# Swap by swap: a minibinder against galectin-related protein-like

The target is galectin-related protein-like from Dipnotetrapodomorpha, possibly a single domain of it.

Target sequence: MAENGICENADVYKGAIPGGMKPAMKIVIIGLVQSNPKRFTVTLGNSTEQEVDIGFQLEVNFQEKVAIRNAKISGKWGLQEKNIPYFPFSPGDTFKMEIICEHQCLRVLVDRQKLCDFAHRVDMQTLTVLKINGDVQLTKVA

Starting binder sequence: MKINVTIEKNKKGEYEVFGMVFDEEEEEYIVLPEIGPAKYAKTLKEAEKLAKELREKYEKVLQ

Predicted starting complex, target first:
């Protein structure tokens, strides 16, 4: 943690998905973007005592207005995917994110519009932990 | 609604306690504000106490 006012990626949420993701399964996240946001991340991974693999990370950067998707396997980040049709996040606004597991990919919707498809780079059943970090707050209803 | 609470030991030897809610009718995991970030304990016994408290909290919210 930084002591001199430099923000780190704050822990917002951690939850388990027993048995991992399966086709047709969906994760629903209703978030409120902070008023002066820098970034937030949503990750699906598999936690072990030796190494944490990240099978899917979506990193939202508000300054650059990008949503970068990647995976970290055996300690190494793979190829970044950046292409999105629109940037759906606004400071101070709520959003509804749905991460839908399909046979070939994770499909991400924001406010019921597709943001991206991310082809599986790991066995979907290893996606057993969801984490949310950064400049969002959670809410029950969008 | 099905409540899942997990205890995992991390690299520092601490026990992480965290949970998730699954809506069986909609077949979806729902991220609830009340769950929040993981809680930590130094012993398994403390972690089991935290897990019980977390489950009780979710049960109250979902009633």

All structures and binding effects here are computed, so take them as plausible guesses rather than measurements.

## Round 1: N4K

N4K, in the binder's first strand, is predicted to impair binding. N4 only grazes target P18, yet with lysine there the binder can no longer be placed reliably. So light a contact does not explain the loss. The starting design remains the template, the best design so far and the basis for the next swaps.

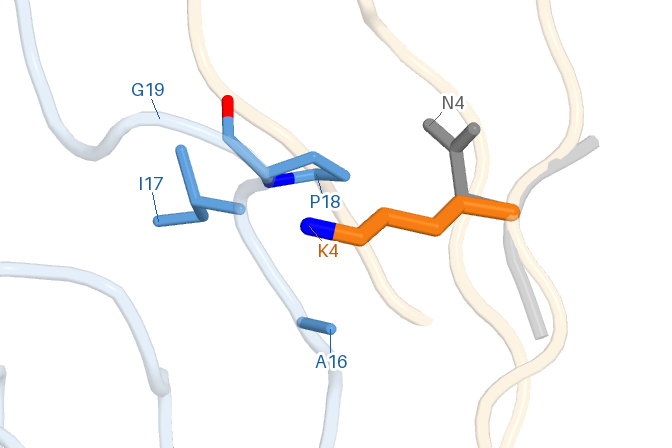
N4K overlaid on the template's pose, with the old side chain gray, the new one orange, and target A16, I17, P18 and G19 blue. Each close-up shows one of several predicted models, with close polar atoms joined by dashes; only those that persist from model to model count as bonds in the text.

## Round 2: E8D, L32I, E34D

E8D in the first strand, with the loop swaps L32I and E34D, ranks worse and is dropped. In the template, E8 brushes target S47, L32 brushes target Y13 and L138, and E34 forms a salt bridge with target K140. The variant has no dependable binding mode. Aspartate's shorter reach or isoleucine's branching near the backbone could matter, but the swaps cannot be separated.

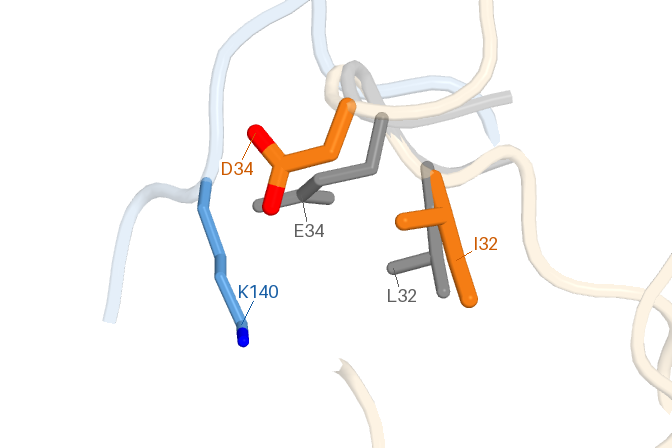
L32I and E34D, shown with target K140.

## Round 3: E16L, F18M, E34Q

With E16L and F18M in the second strand and E34Q in the loop, the modelled interaction gets weaker, so the template stays. E16 and E34 normally form salt bridges with target K14 and K140 respectively, while F18 lies across target K14, G15 and A16. The variant's placement is uncertain. Removing both charges and a flat ring leaves several possible causes.

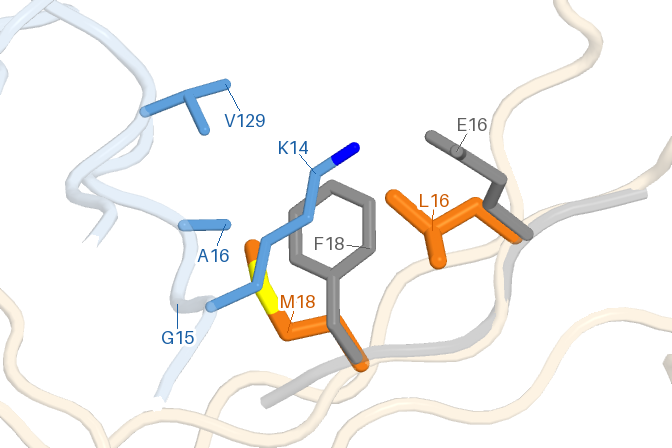
F18M and E16L overlaid on the template's pose, with target K14, G15, A16 and V129.

## Round 4: N4D, K9R, F18R

Combining the first-strand swaps N4D and K9R with F18R is predicted to be damaging, and none is kept. N4 has only its light contact with target P18, and K9 has no lasting partner. Suspicion therefore falls on trading the well-packed F18 ring for a flexible, charged arginine, though there is no trustworthy pose to confirm it.

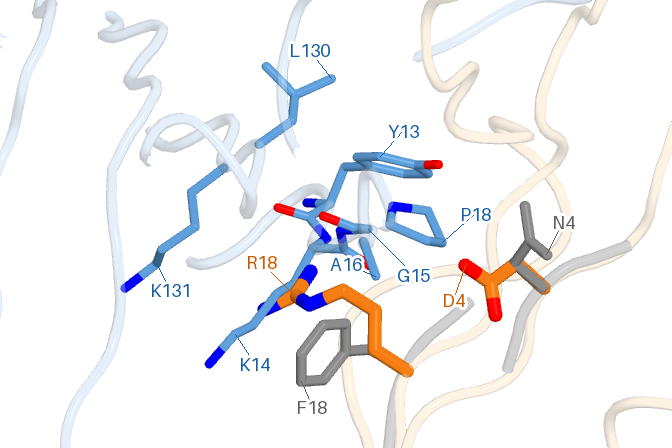
F18R and N4D overlaid on the template's pose, with target residues including K14, G15, A16 and P18.

## Round 5: V31A

V31A, in the loop after the binder's third strand, ranks far better and becomes the template. Valine sits against target Y13, I29 and L138, with its backbone hydrogen-bonded to that of target V28. Alanine keeps the backbone pairing and the Y13 contact but gives up the others. Binder K11 also loses its contact with target E49.

Less contact can evidently mean a better predicted fit. A reasonable inference is that branched valine crowds this spot, whereas a methyl group lets the two backbones settle together.

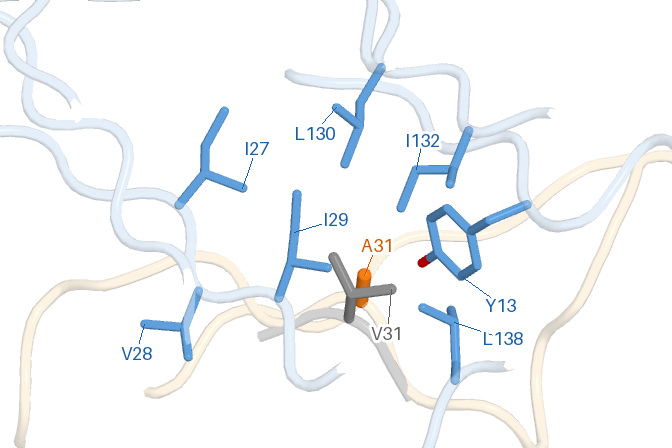
V31A among target residues including Y13, V28, I29 and L138.

## Round 6: V61F

V61F, in the binder's helix, is predicted to impair binding and is not adopted. Valine just reaches target K140, while phenylalanine rests against it, and binder E27 gains backbone hydrogen bonding with target K26. Both changes look helpful, so the contacts do not account for the result.

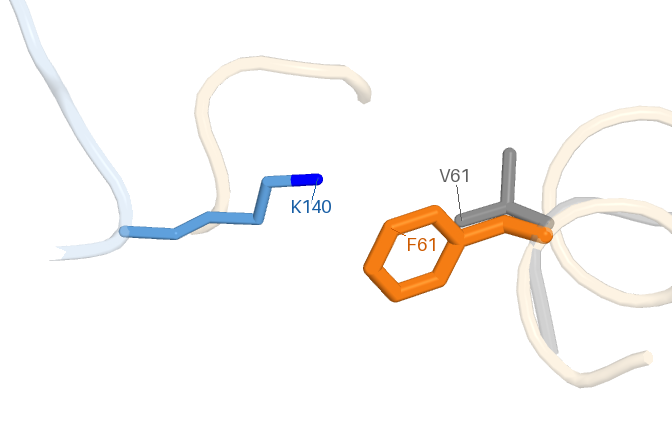
V61F beside target K140.

## Round 7: E27M, E34V, V61F

When E27M in the third strand and E34V in the loop accompany V61F, the modelled interaction gets stronger. All three enter the template. E27 only skims target K26, whereas M27 pairs with its backbone and lays a nonpolar side chain against target M25. V34 gives up glutamate's packing and salt bridge with target K140, and F61 now leans on that lysine.

Since V61F alone ranks worse, the gain seems to need at least one of its companions. The backbone pairing also appears in round 6, which makes the methionine packing, or a changed environment around target K140, the likelier explanation.

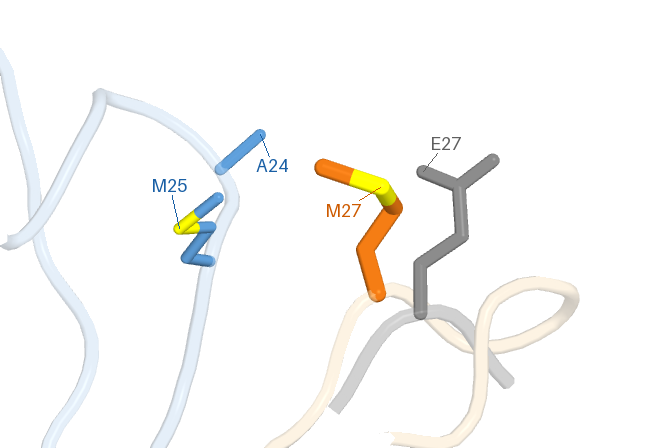
E27M with target A24 and M25.

## Round 8: L32Y, I35S, Y40K

The loop swaps L32Y and I35S, plus Y40K in the fourth strand, are predicted to be advantageous and are carried forward. Y32 keeps leucine's glancing contacts with target Y13 and L138 and also grazes target K140. S35 trades isoleucine's packing against target Y13 for light contact with Y13 and K14. Position 40 has no persistent target contact either way.

Elsewhere, binder I30 settles against target V28 and binder M20 loses its packing with target A16. None of this singles out a cause.

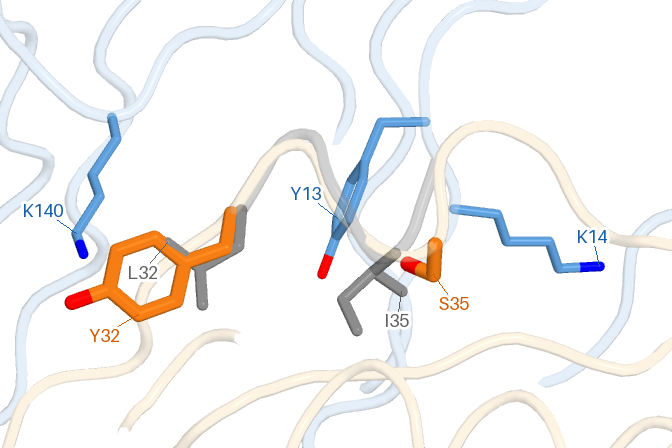
L32Y and I35S with target Y13, K14 and K140.

## Round 9: Y32L

The reversal Y32L is predicted to be tolerated, ranking about level with the template, which keeps Y32. Leucine still brushes target Y13 and L138 but no longer reaches K140, and the packing of binder I30 against target V28 disappears. Neither lost contact seems important, which points to I35S, Y40K or both as the source of the previous gain.

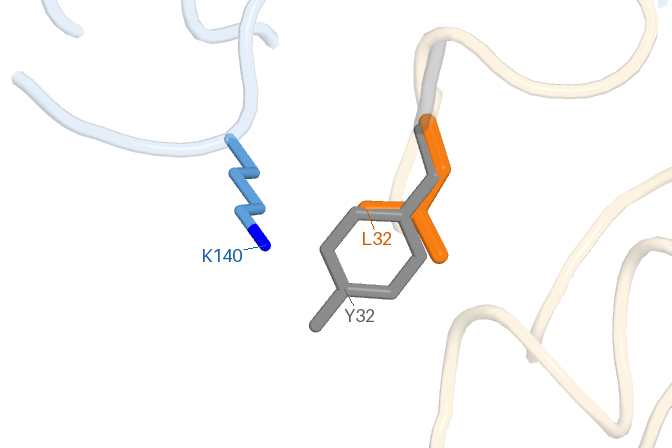
Y32L near target K140.

## Round 10: F18E, A31F, G36Q

F18E, with the loop swaps A31F and G36Q, ranks far worse and is discarded. No reliable complex emerges, so only the old contacts offer clues. F18 covers target K14 through A16, A31 sits against target Y13, and G36 pairs with the backbone of target K14. A ring at position 31 may be too large where alanine already beats valine, but any of the swaps could contribute.

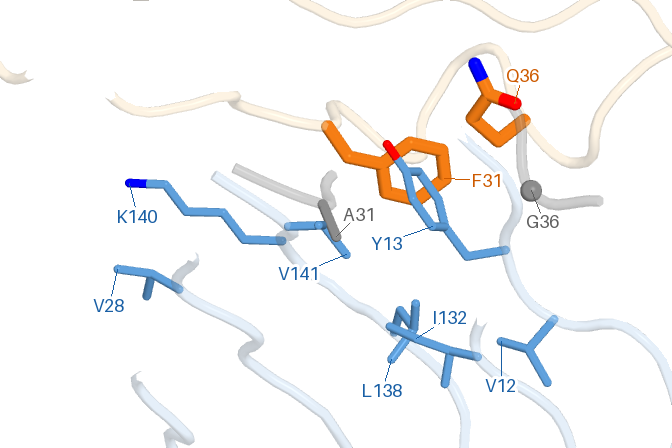
A31F and G36Q with target residues including V12, Y13, V28 and L138.

## Round 11: F18E

F18E alone is predicted to impair binding severely, so F18 stays. Glutamate still lies against target K14, G15 and A16, so the difference is probably chemical. Glycine and alanine offer a low, uncharged surface that a ring can cover, whereas a carboxylate pays to shed water there, even with a lysine nearby. This swap is enough for a large loss, although that does not clear its companions in round 10.

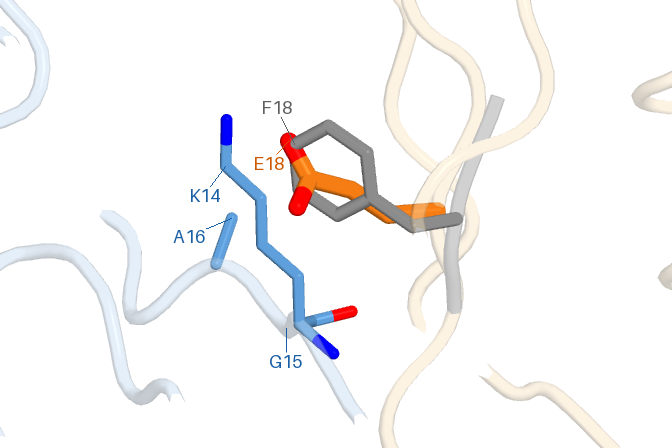
F18E with target K14, G15 and A16.

## Round 12: N4D

N4D leaves predicted binding essentially unchanged, and the template keeps asparagine. N4 skims target A16 and P18, while D4 sits more closely against P18 to no evident benefit. This suggests that N4D is not the problem in round 4, though the template has changed since then.

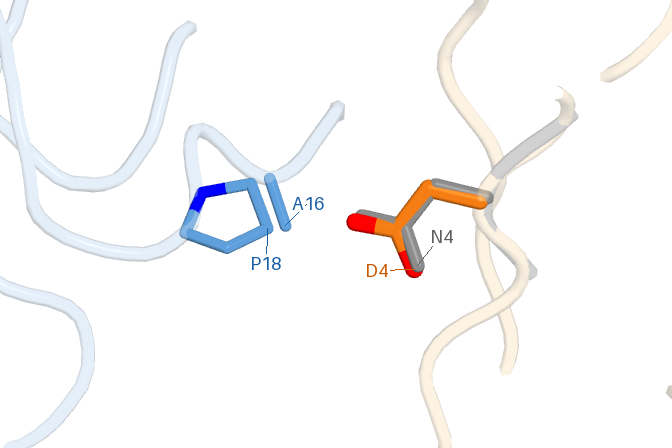
N4D with target A16 and P18.

## Round 13: A31Y, P33V, P37E

With the loop swaps A31Y, P33V and P37E, the modelled interaction gets much weaker, and the template stands. There, A31 meets target Y13, P33 rests on target L138 and T139, and P37 rests on target D11 and V12. The variant cannot be positioned with any certainty. Crowding at position 31 would fit rounds 5 and 10, but replacing the prolines may also loosen the loop.

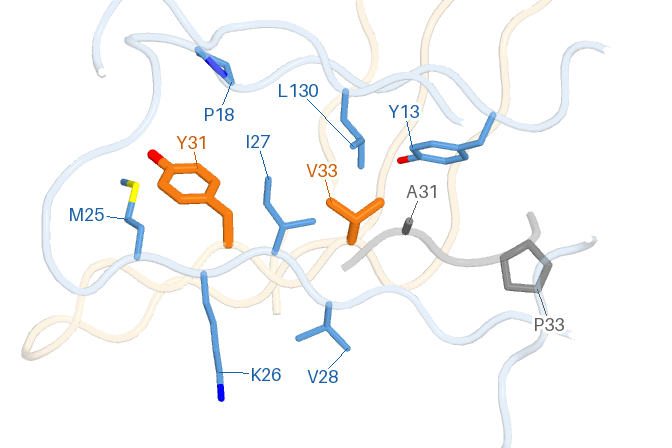
A31Y and P33V overlaid on the template's pose, with target residues including Y13, I27, V28 and L130.

## Round 14: E8N, I30M, F61I

E8N, I30M in the third strand and F61I together rank far worse and are rejected. E8 lightly contacts target K14, S47 and T48, of which N8 retains only S47. M30 meets target V28 as isoleucine does, while I61 only grazes target K140. Binder M20 and P33 gain packing with target A16 and K140 respectively, without rescuing the design.

Losing the charge, the strand-favoring isoleucine or the ring could each matter. The modest contact changes do not explain so large a drop.

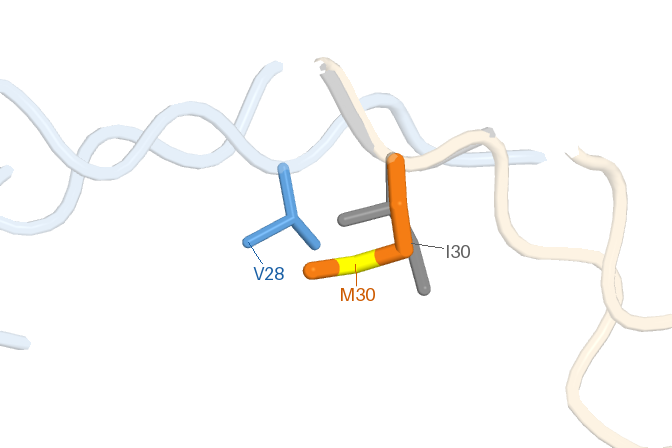
I30M beside target V28.

## Round 15: N10Q, K11Q, G36W

N10Q in the first strand, K11Q in the adjoining loop and G36W are predicted to be highly damaging as a set, so the template is unchanged. Q10 picks up a faint contact with target K14, while Q11 loses lysine's contact with target Q50.

W36 spreads over target V12, Y13 and K14 and hydrogen-bonds to the V12 backbone, but glycine's backbone pairing with target K14 is gone. The added surface may be a poor exchange for that pairing, though G36W is not tested alone.

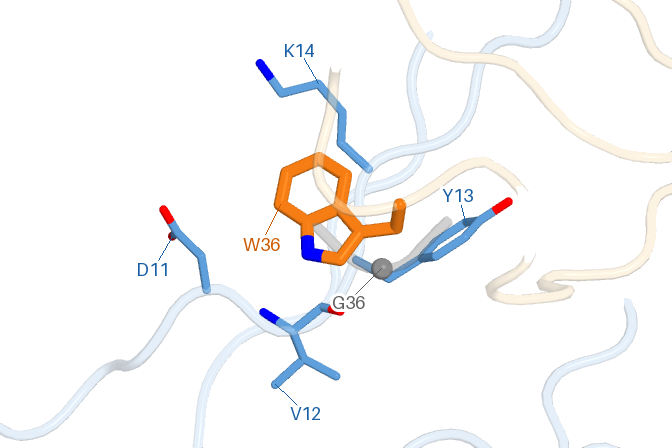
G36W with target D11, V12, Y13 and K14.

## Round 16: K11D, E28Y, Y29Q

K11D, with E28Y and Y29Q in the third strand, ranks far worse and is set aside. The variant finds no convincing placement. In the template, K11 touches target Q50, and E28 lies against target K26 and V28, forming a salt bridge with the lysine. Y29 covers target I17, P18 and M25 while its backbone pairs with target K26 and V28. Removing both the acid and that ring plausibly undermines this strand's hold.

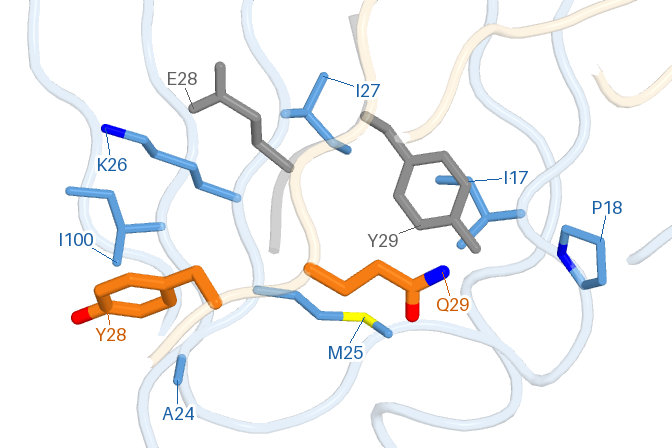
Y29Q and E28Y overlaid on the template's pose, with target residues including I17, P18, M25 and K26.

## Round 17: M20I, Y29M, F61A

M20I in the second strand, with Y29M and F61A, makes the modelled interaction far weaker, and the swaps are dropped. M20 reaches target Y13, G15 and L130, whereas I20 merely skims target Y13 and A16. M29 keeps the backbone pairing and contact with target I17 and M25, but exchanges P18 for I27. A61 hardly reaches target K140.

Binder N4 and S35 gain packing with target P18 and Y13 respectively, while binder I30 loses it with target V28. Poorer nonpolar coverage is a plausible cause, but no single swap can be blamed.

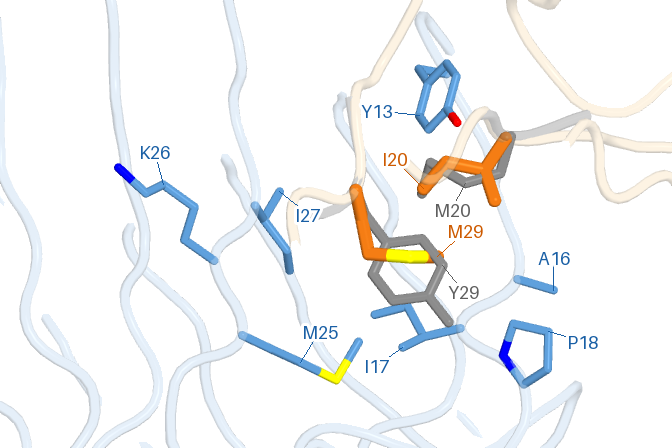
Y29M and M20I with target residues including Y13, I17, P18, M25 and I27.

## What the target wants

The best design is the template from round 8, which ranks far better than the start and has a confidently predicted interface. It carries E27M, V31A, L32Y, E34V, I35S, Y40K and V61F.

Final binder sequence: MKINVTIEKNKKGEYEVFGMVFDEEEMEYIAYPVSGPAKKAKTLKEAEKLAKELREKYEKFLQ

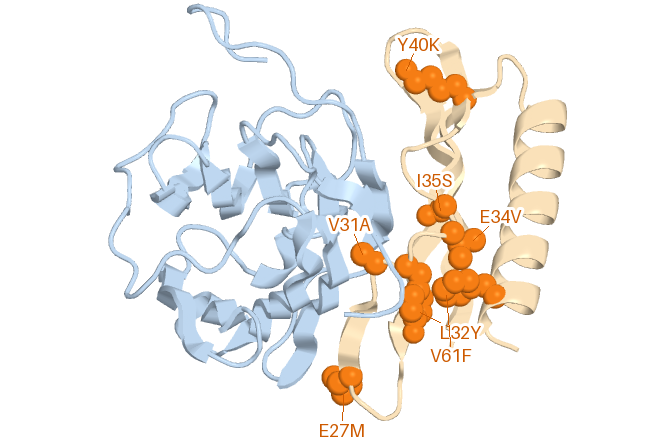
The final complex, with the target pale blue, the binder pale orange and side chains that differ from the start as orange spheres.

The predictions favor a binder that hydrogen-bonds along the target's strands. Binder M27, Y29 and A31 pair with the backbone at target K26 and V28, G36 pairs with target K14, and the backbone of binder G19 bonds to target Y13. The clearest side-chain preferences come from single swaps: a small alanine at binder position 31, and phenylalanine over glutamate at position 18, above target K14 through A16.

With less certainty, combined swaps favor keeping the binder's long nonpolar methionines at 20 and 27, an acid at 28 facing target K26, and an aromatic ring at 29 over target I17, P18 and M25. The same goes for binder I30, G36 and the prolines at 33 and 37. Binder F61 depends on context, since it ranks worse when introduced alone, while N4D and Y32L make little difference.

The predictions argue against charge at binder position 18 and bulk at 31, and probably against a large residue at 36. They also caution against choosing swaps just to add contacts, because here an added ring can rank worse and a trimmed side chain far better.